# Minibinder design review: peptidylprolyl isomerase

The target is a peptidylprolyl isomerase from Ecdysozoa.

Target sequence: MSVEIETMSEGDKSTFPKDGQKVSCHYVLTLQNGKKVDSSRDRGRPFQFTMGKNEVIKGWENGLARMSVGQRAKVTIQPDMGYGSHGVPGCIPPNSVLTFDIELLRVD

Starting binder sequence: MKLEEIRERLKKRYKNEKVQKAIELVFKFFEENGGDPEKVGKKLVEEVNKRGDEFPDVLYVFHLYPLFKEELQ

Modelled complex:
């Protein structure tokens, strides 16, 4: 599967993000070699985006749609649903598998 | 496609104000570096590492950078 979810803490199992809803979450992005690329937790504020608007990578929309409010999970995203063969130069190498520690806080 | 055209197309697609700010930042990086994707990527990393409250969310910037790069080819 291009997006695999390993639950760390269960959510409510009933409130899942739907298209058009605003999602608030914390995340930590780590590469397979263990390098931390980015963290909303280090910044001390949640990240927000709107589902279904292509504001984030495909793996995020797929993964968050399968998470319920309160859930914290390790979301492993293959490059075809991440940053592909181009990567983000200097930050994310080409063809990187992405590991996100995501905690879904709210859906509005 | 020309850099300005990419910017305007993306601004029409994304009405979210935070995404709009990220579009402007990526556009500025490409403009300052003559549209050279390698130089833009390097500059982007430098600015992301300096992060302040005024900086657009990193995930938006990472998502938008390849859209500019693809359209310039």

Every complex described here is a model, and every binding outcome is a prediction drawn from it, not a measurement.

## 1. V40A+V45I

This variant is expected to leave affinity about level with the starting design, which stays on as the reference, the best design so far. Binder position 40 has no lasting hold on the target with either side chain. In helix 3, Val45 rests against the target's Gly90 and Cys91, while the larger Ile45 meets only Cys91, so the extra carbon brings no apparent benefit.

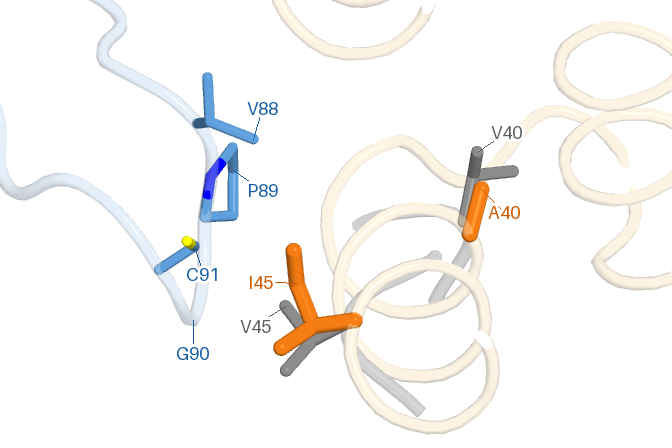
V45I and V40A near target Val88, Pro89, Gly90 and Cys91, with old side chains gray, new ones orange and target residues blue. Only one of the repeated predictions is pictured each time, with dashes for its possible hydrogen bonds; the discussion ignores those that don't recur across predictions.

## 2. K18Q+F62P

The pair is expected to reduce affinity sharply and is discarded. The binder's Lys18 only grazes target Gln48, whereas its Phe62 nestles among target Val37, Tyr83, Val88, Cys91 and Ile92. The variant yields no reliable bound model. F62P is the likelier cause, since proline removes the ring from this hydrophobic pocket and can distort helix 4.

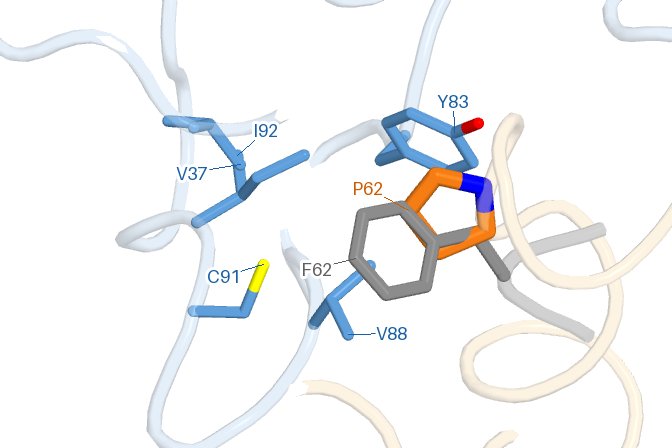
F62P with target Val37, Tyr83, Val88, Cys91 and Ile92.

## 3. V58P+P66Q

Together these mutations are expected to enhance affinity, making this variant the reference. Binder Pro58 keeps valine's contact with target Asp38, and sits at the start of helix 4, where proline is easily accommodated. Further along, Gln66 trades proline's contact with target His86 for one with Tyr83, and may make the helix more regular.

The binder also gains a salt bridge from Asp57 to target Arg43 and a contact from Glu38 to target Pro89, though its Asn16 and Val19 let go of target Glu55. Neither mutation can be credited alone.

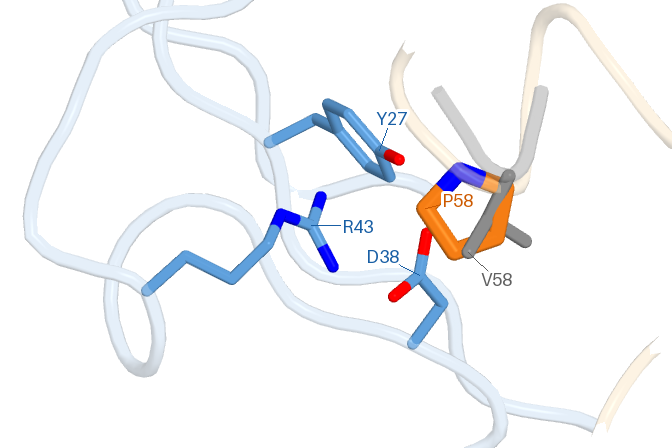
V58P with target Tyr27, Asp38 and Arg43.

## 4. Y60F+L64M

This variant is also expected to enhance affinity and takes over as the reference. The binder's Tyr60 lies against target Phe47 and Glu55, and Phe60 adds Phe49 and Val56 to these. A ring without a hydroxyl plausibly settles better on this largely nonpolar patch. Binder Met64 brushes target Asn54 and Glu55, which leucine did not steadily reach, and binder Asn16 and Val19 return to Glu55. Either mutation may contribute.

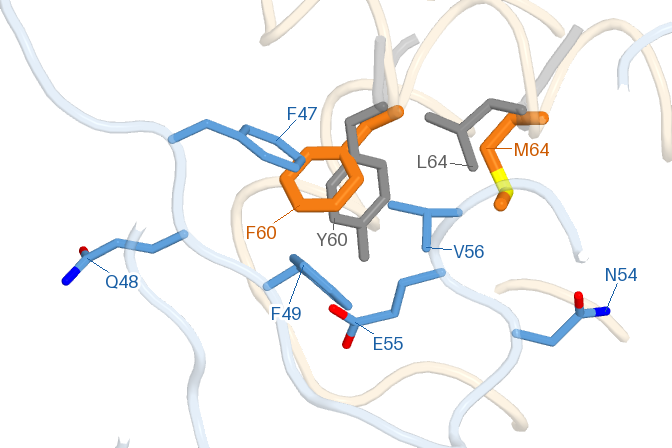
Y60F and L64M with target Phe47, Gln48, Phe49, Asn54, Glu55 and Val56.

## 5. D57E+F60V+H63F+Q66R

A large reduction in affinity is expected, and the reference stands. No dependable pose emerges, so only the old contacts offer clues. Binder His63 hydrogen-bonds to the backbone of target Asn54 and Val56, which a phenylalanine side chain cannot do, and Val60 lacks the ring that covers target Phe47 and Phe49. The binder's Asp57 salt bridge to target Arg45 and its Gln66 hydrogen bond to target Gly82 are also put at risk.

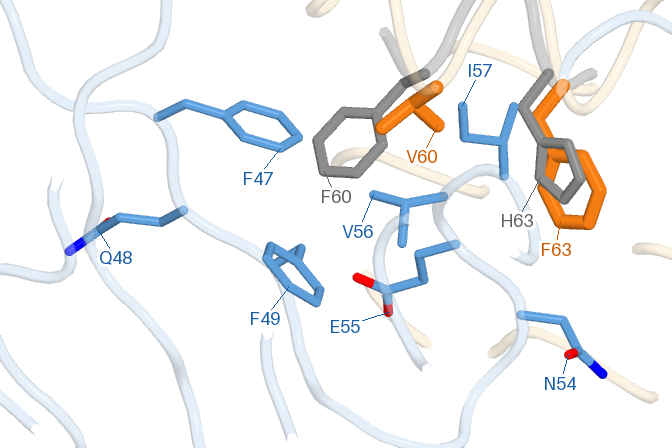
H63F and F60V with target Phe47 to Phe49 and Asn54 to Ile57.

## 6. K42E+G52R

Affinity is expected to stay much the same, so neither mutation is kept. Binder residue 42 leans on target Pro89 as either lysine or glutamate, suggesting that this contact depends little on charge. Binder position 52 makes no consistent contact before or after.

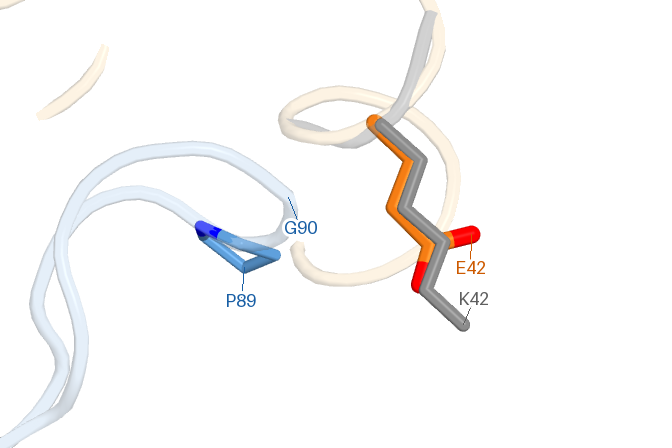
K42E with target Pro89 and Gly90.

## 7. R13K+Y14F+G52R+P58T

These mutations are expected to enhance affinity, and all pass into the new reference. Binder Phe14 gives up tyrosine's hydrogen bonds to the backbone of target Lys53 and Asn54, but stays against Asn54 and Glu55. The binder's Lys13, like the arginine before it, is peripheral, and its Arg52 skims target Arg43 and Arg45. Binder Thr58 keeps target Asp38 while losing Arg43.

The binder's Phe62 picks up target Ile92, which may help, although its Tyr65 loses target Val88. These contacts do not clearly explain the gain.

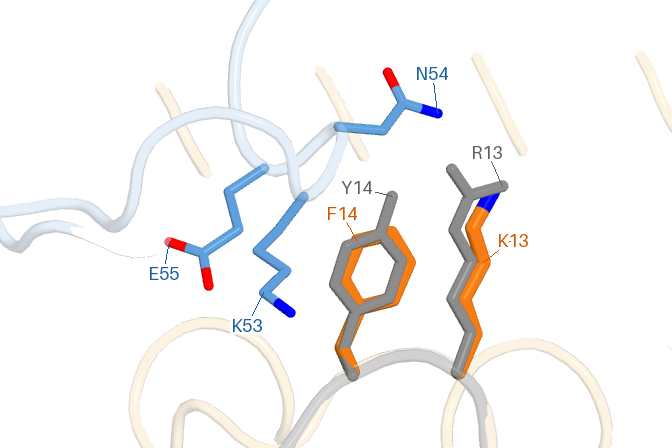
Y14F and R13K with target Lys53, Asn54 and Glu55.

## 8. K42E+F55W+L59N+F62S

This combination is expected to reduce affinity greatly and is dropped. Binder Leu59 reaches target Tyr27, Phe47, Trp60 and Phe100, but Asn59 loses Trp60 and Phe100. Binder Ser62 forms a hydrogen bond to target Tyr83 while giving up Val88, Cys91 and Ile92. Contacts at binder positions 42 and 55 are unchanged. The probable lesson is that a new hydrogen bond cannot make up for stripping nonpolar side chains from a hydrophobic pocket.

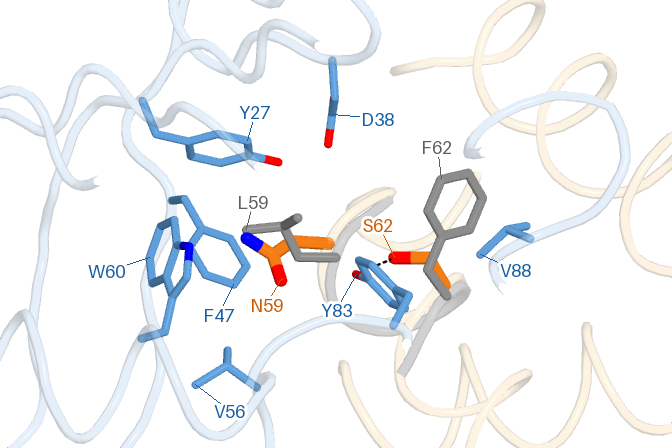
L59N and F62S with target Tyr27, Asp38, Phe47, Val56, Trp60, Tyr83 and Val88.

## 9. E38D+F60W

Reduced affinity is expected here, so the reference is retained. Binder Trp60 meets only target Phe47, losing the Phe49 and Glu55 contacts that phenylalanine makes. The indole may be too bulky to lie in the same place. In helix 3, the binder's shorter Asp38 also draws back from target Pro89.

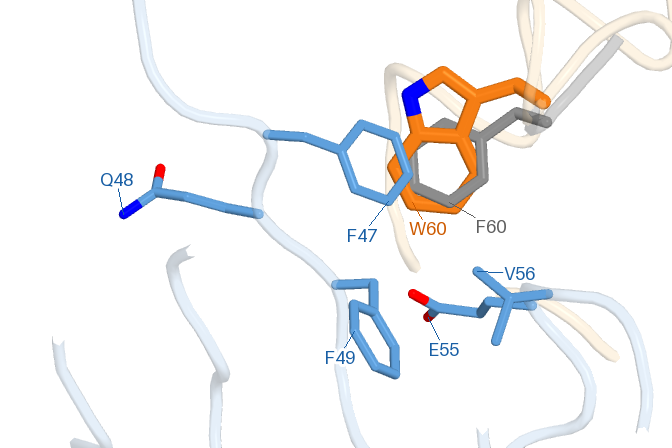
F60W with target Phe47, Gln48, Phe49, Glu55 and Val56.

## 10. E31K+K69A

No real change in affinity is expected, and the variant is set aside. Binder position 31 does not engage the target with either charge. Binder Ala69 still touches target His86, so the long lysine seems unnecessary there. The binder's Gln73 gains a hydrogen bond to His86 and its Tyr65 regains target Val88, without evident benefit.

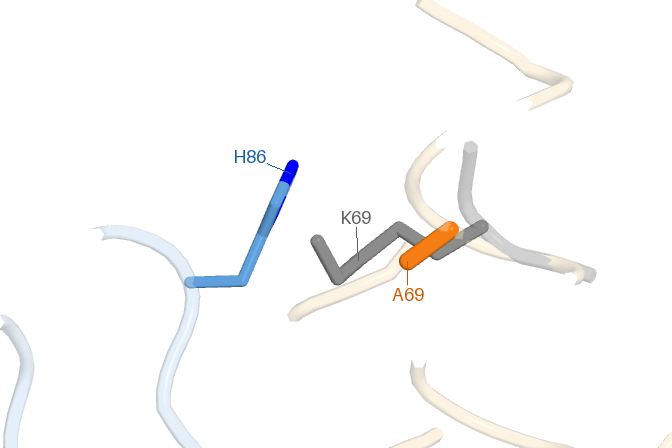
K69A with target His86.

## 11. F55L+Q73E

This pair is expected to enhance affinity and becomes the reference. At the binder's C-terminus, Glu73 hydrogen-bonds to target His86, where Gln73 had no stable contact. A carboxylate is a good partner for histidine, especially if the ring is protonated. Binder Leu55 loses phenylalanine's faint contact with target Arg45, and binder Tyr65 recovers target Val88. Similar His86 and Val88 contacts brought no gain in variant 10, so the added charge or F55L may matter more than the hydrogen bond itself.

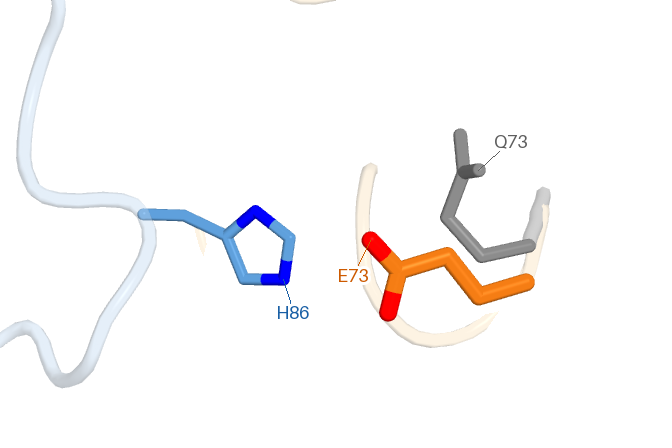
Q73E with target His86.

## 12. K2S+K42E+T58S+Q66A

The variant is expected to reduce affinity severely and goes no further. Binder Ala66 loses both glutamine's hydrogen bond to the backbone of target Gly82 and its contact with Tyr83. Binder Glu42 stays beside target Pro89, but the backbone hydrogen bond between the two positions disappears. The binder's Phe62 and Tyr65 also lose target Ile92 and Val88, respectively.

Binder Ser58 gains a hydrogen bond to target Asp38, and position 2 stays off the interface. A general loosening along the target's Gly82 to Ile92 loop is the likeliest explanation.

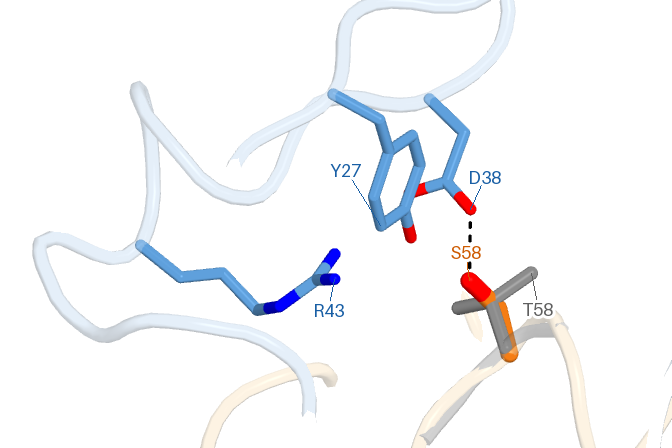
T58S with target Tyr27, Asp38 and Arg43.

## 13. K18E+E38V

These mutations are expected to have little effect on affinity and are not adopted. Binder position 18 has no regular partner with either charge. Binder Val38 only grazes target Pro89, while binder Asp57 gains a salt bridge to target Arg43. The looser Pro89 contact is tolerated here, which points toward F60W as the main problem in variant 9.

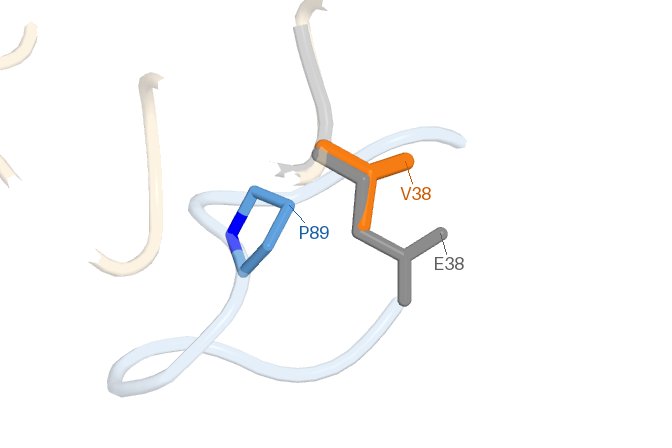
E38V with target Pro89.

## 14. G34N+K42E

This variant is expected to reduce affinity, leaving the reference in place. Binder Lys42 lies against target Pro89 with a backbone hydrogen bond, whereas Glu42 loses both interactions and shifts to Gly90. K42E preserved the Pro89 contact in earlier variants, so charge reversal alone is an unconvincing cause. Binder position 34 makes no lasting contact, but replacing a loop glycine could alter how helix 3 is placed.

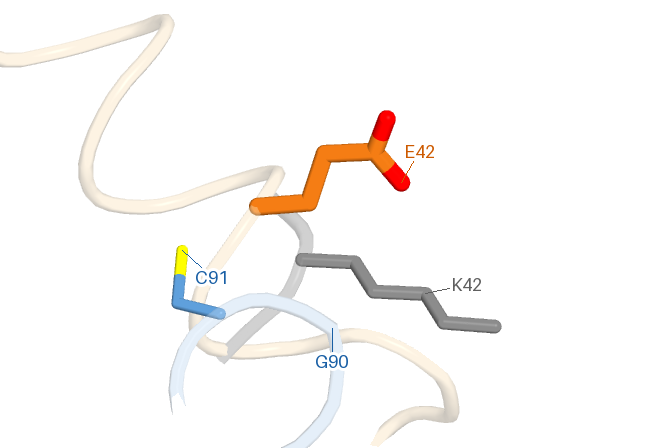
K42E with target Gly90 and Cys91, the old binder overlaid on the new pose.

## 15. F14L+L59T+Q66D+L67E

A steep reduction in affinity is expected, and none of these mutations is kept. The complex cannot be modeled with confidence. Binder Thr59 is shorter and more polar than the leucine that reaches target Trp60 and Phe100, echoing variant 8. The binder also loses its Phe14 ring beside target Asn54 and Glu55, and gains acidic residues in place of Gln66, near target Tyr83, and Leu67, near target Asn54. Blame cannot be divided among them.

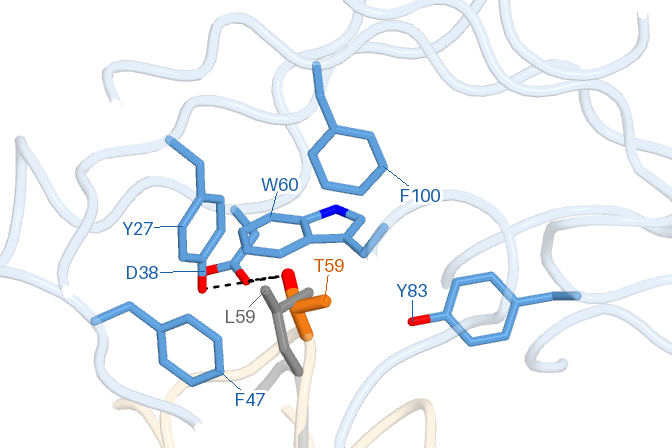
L59T with target Tyr27, Asp38, Phe47, Trp60, Tyr83 and Phe100.

## 16. R52N+D57E+F60K+E73Y

This set is expected to reduce affinity substantially and is rejected. In the reference, binder Arg52 forms a salt bridge with target Asp38, and binder Asp57 forms one with target Arg45. Asn52 and Glu57 make neither, even though glutamate keeps the charge.

Binder Lys60 retains target Phe47 and hydrogen-bonds to the Gln48 backbone, but loses Phe49 and Glu55. Binder Asn16 releases Glu55 too, while Tyr73 still bonds to target His86. The lost salt bridges and aromatic contact probably act together.

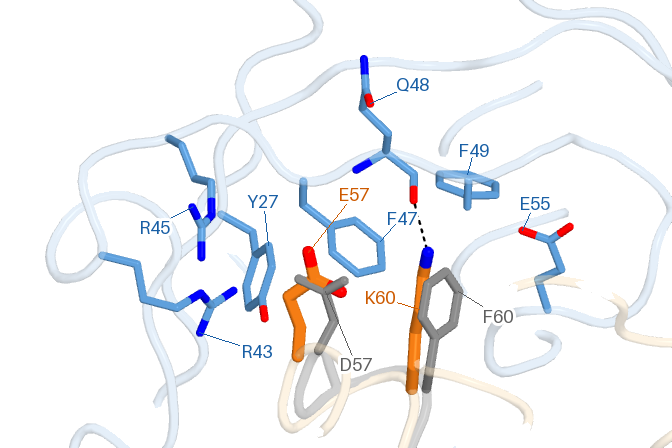
F60K and D57E with target Tyr27, Arg43, Arg45, Phe47, Gln48, Phe49 and Glu55.

## 17. G35A+Y65F+Q66Y+E73Q

Affinity is expected to hold roughly steady, and the reference is unchanged. Binder Phe65 keeps target Val88 and Pro89, so the tyrosine hydroxyl appears dispensable. Binder Tyr66 drops the hydrogen bond to target Gly82 but, unlike Ala66, stays against Tyr83, suggesting that this side-chain contact matters more. Binder position 35 remains off the interface. The binder's Gln73 only skims target His86, a loss that is either minor or offset here.

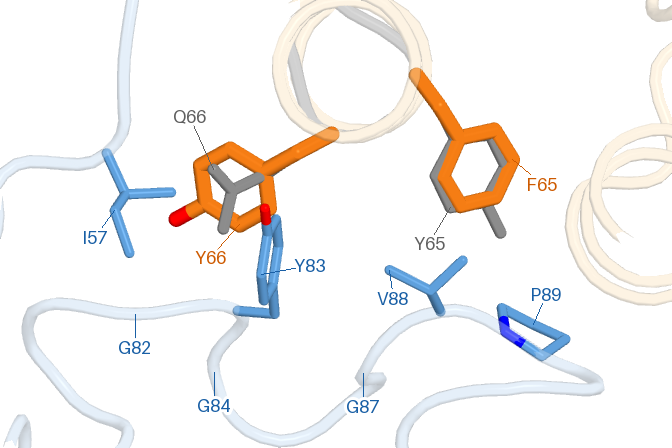
Y65F and Q66Y with target Ile57, Gly82, Tyr83, Gly84, Gly87, Val88 and Pro89.

## 18. F14V+L67Y

The pair is expected to reduce affinity markedly and is not carried forward. Binder Val14 keeps target Asn54 but loses Glu55, while binder Tyr67 presses more closely on Asn54 than leucine does. Across the interface, the binder's Lys42 loses its backbone hydrogen bond to target Pro89, and its Val45 loses target Gly90. A smaller residue and a larger one beside Asn54 may together shift the whole binder.

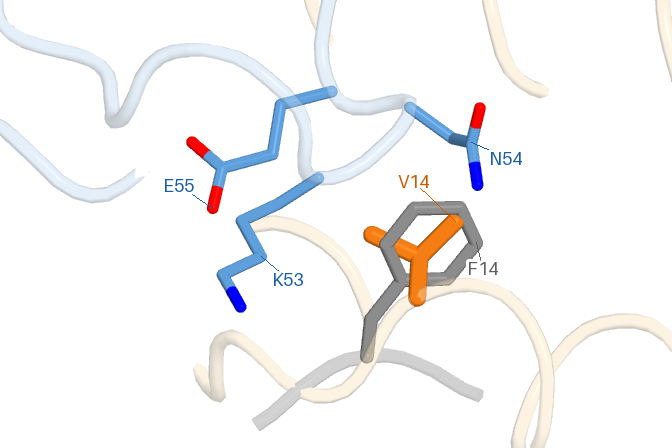
F14V with target Lys53, Asn54 and Glu55.

## What the predictions favor for this target

Variant 11 is the best design overall, with a confidently modeled interface and a predicted affinity far above that of the start. Its net changes are R13K+Y14F+G52R+F55L+V58T+Y60F+L64M+P66Q+Q73E.

Final binder sequence: MKLEEIRERLKKKFKNEKVQKAIELVFKFFEENGGDPEKVGKKLVEEVNKRRDELPDTLFVFHMYQLFKEELE

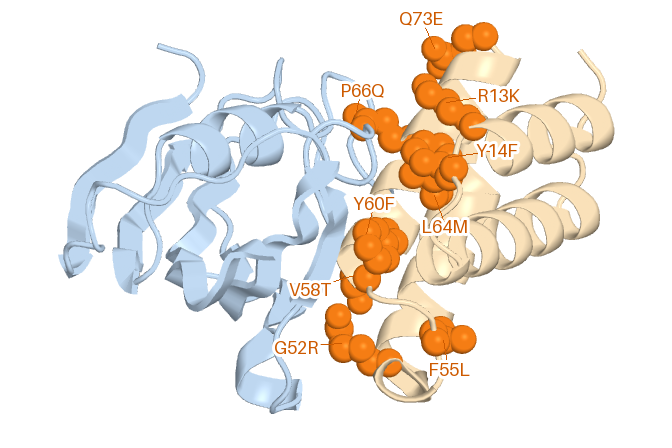
The final complex, with the target pale blue, the binder pale orange and side chains that differ from the start as orange spheres.

The predictions favor a hydrophobic core on the binder's helix 4. Leu59 reaches target Tyr27, Phe47, Trp60 and Phe100, Phe60 covers target Phe47 and Phe49, and Phe62 sits among target Tyr83, Val88, Cys91 and Ile92. Next to these, binder His63 supplies hydrogen bonds to the backbone of target Asn54 and Val56.

Around that core, the models favor an aromatic ring at binder position 14, with Asn16 nearby, against target Glu55. They also favor a ring at binder position 65 against target Val88 and Pro89, and glutamine or tyrosine at 66 against target Tyr83. Binder Arg52 and Asp57 pair with target Asp38 and Arg45, respectively, while binder Glu73 and its bond to target His86 look less essential. Binder positions 18, 31, 40 and 69 tolerate the substitutions tried.

The predictions argue against small or polar residues at binder positions 59 and 62, against valine, lysine or tryptophan at 60, and against losing the ring at 14 or the polar side chain at 63. Each warning comes from variants with several mutations, so it is an inference. Across them, keeping the nonpolar contacts intact appears to matter more than adding a hydrogen bond.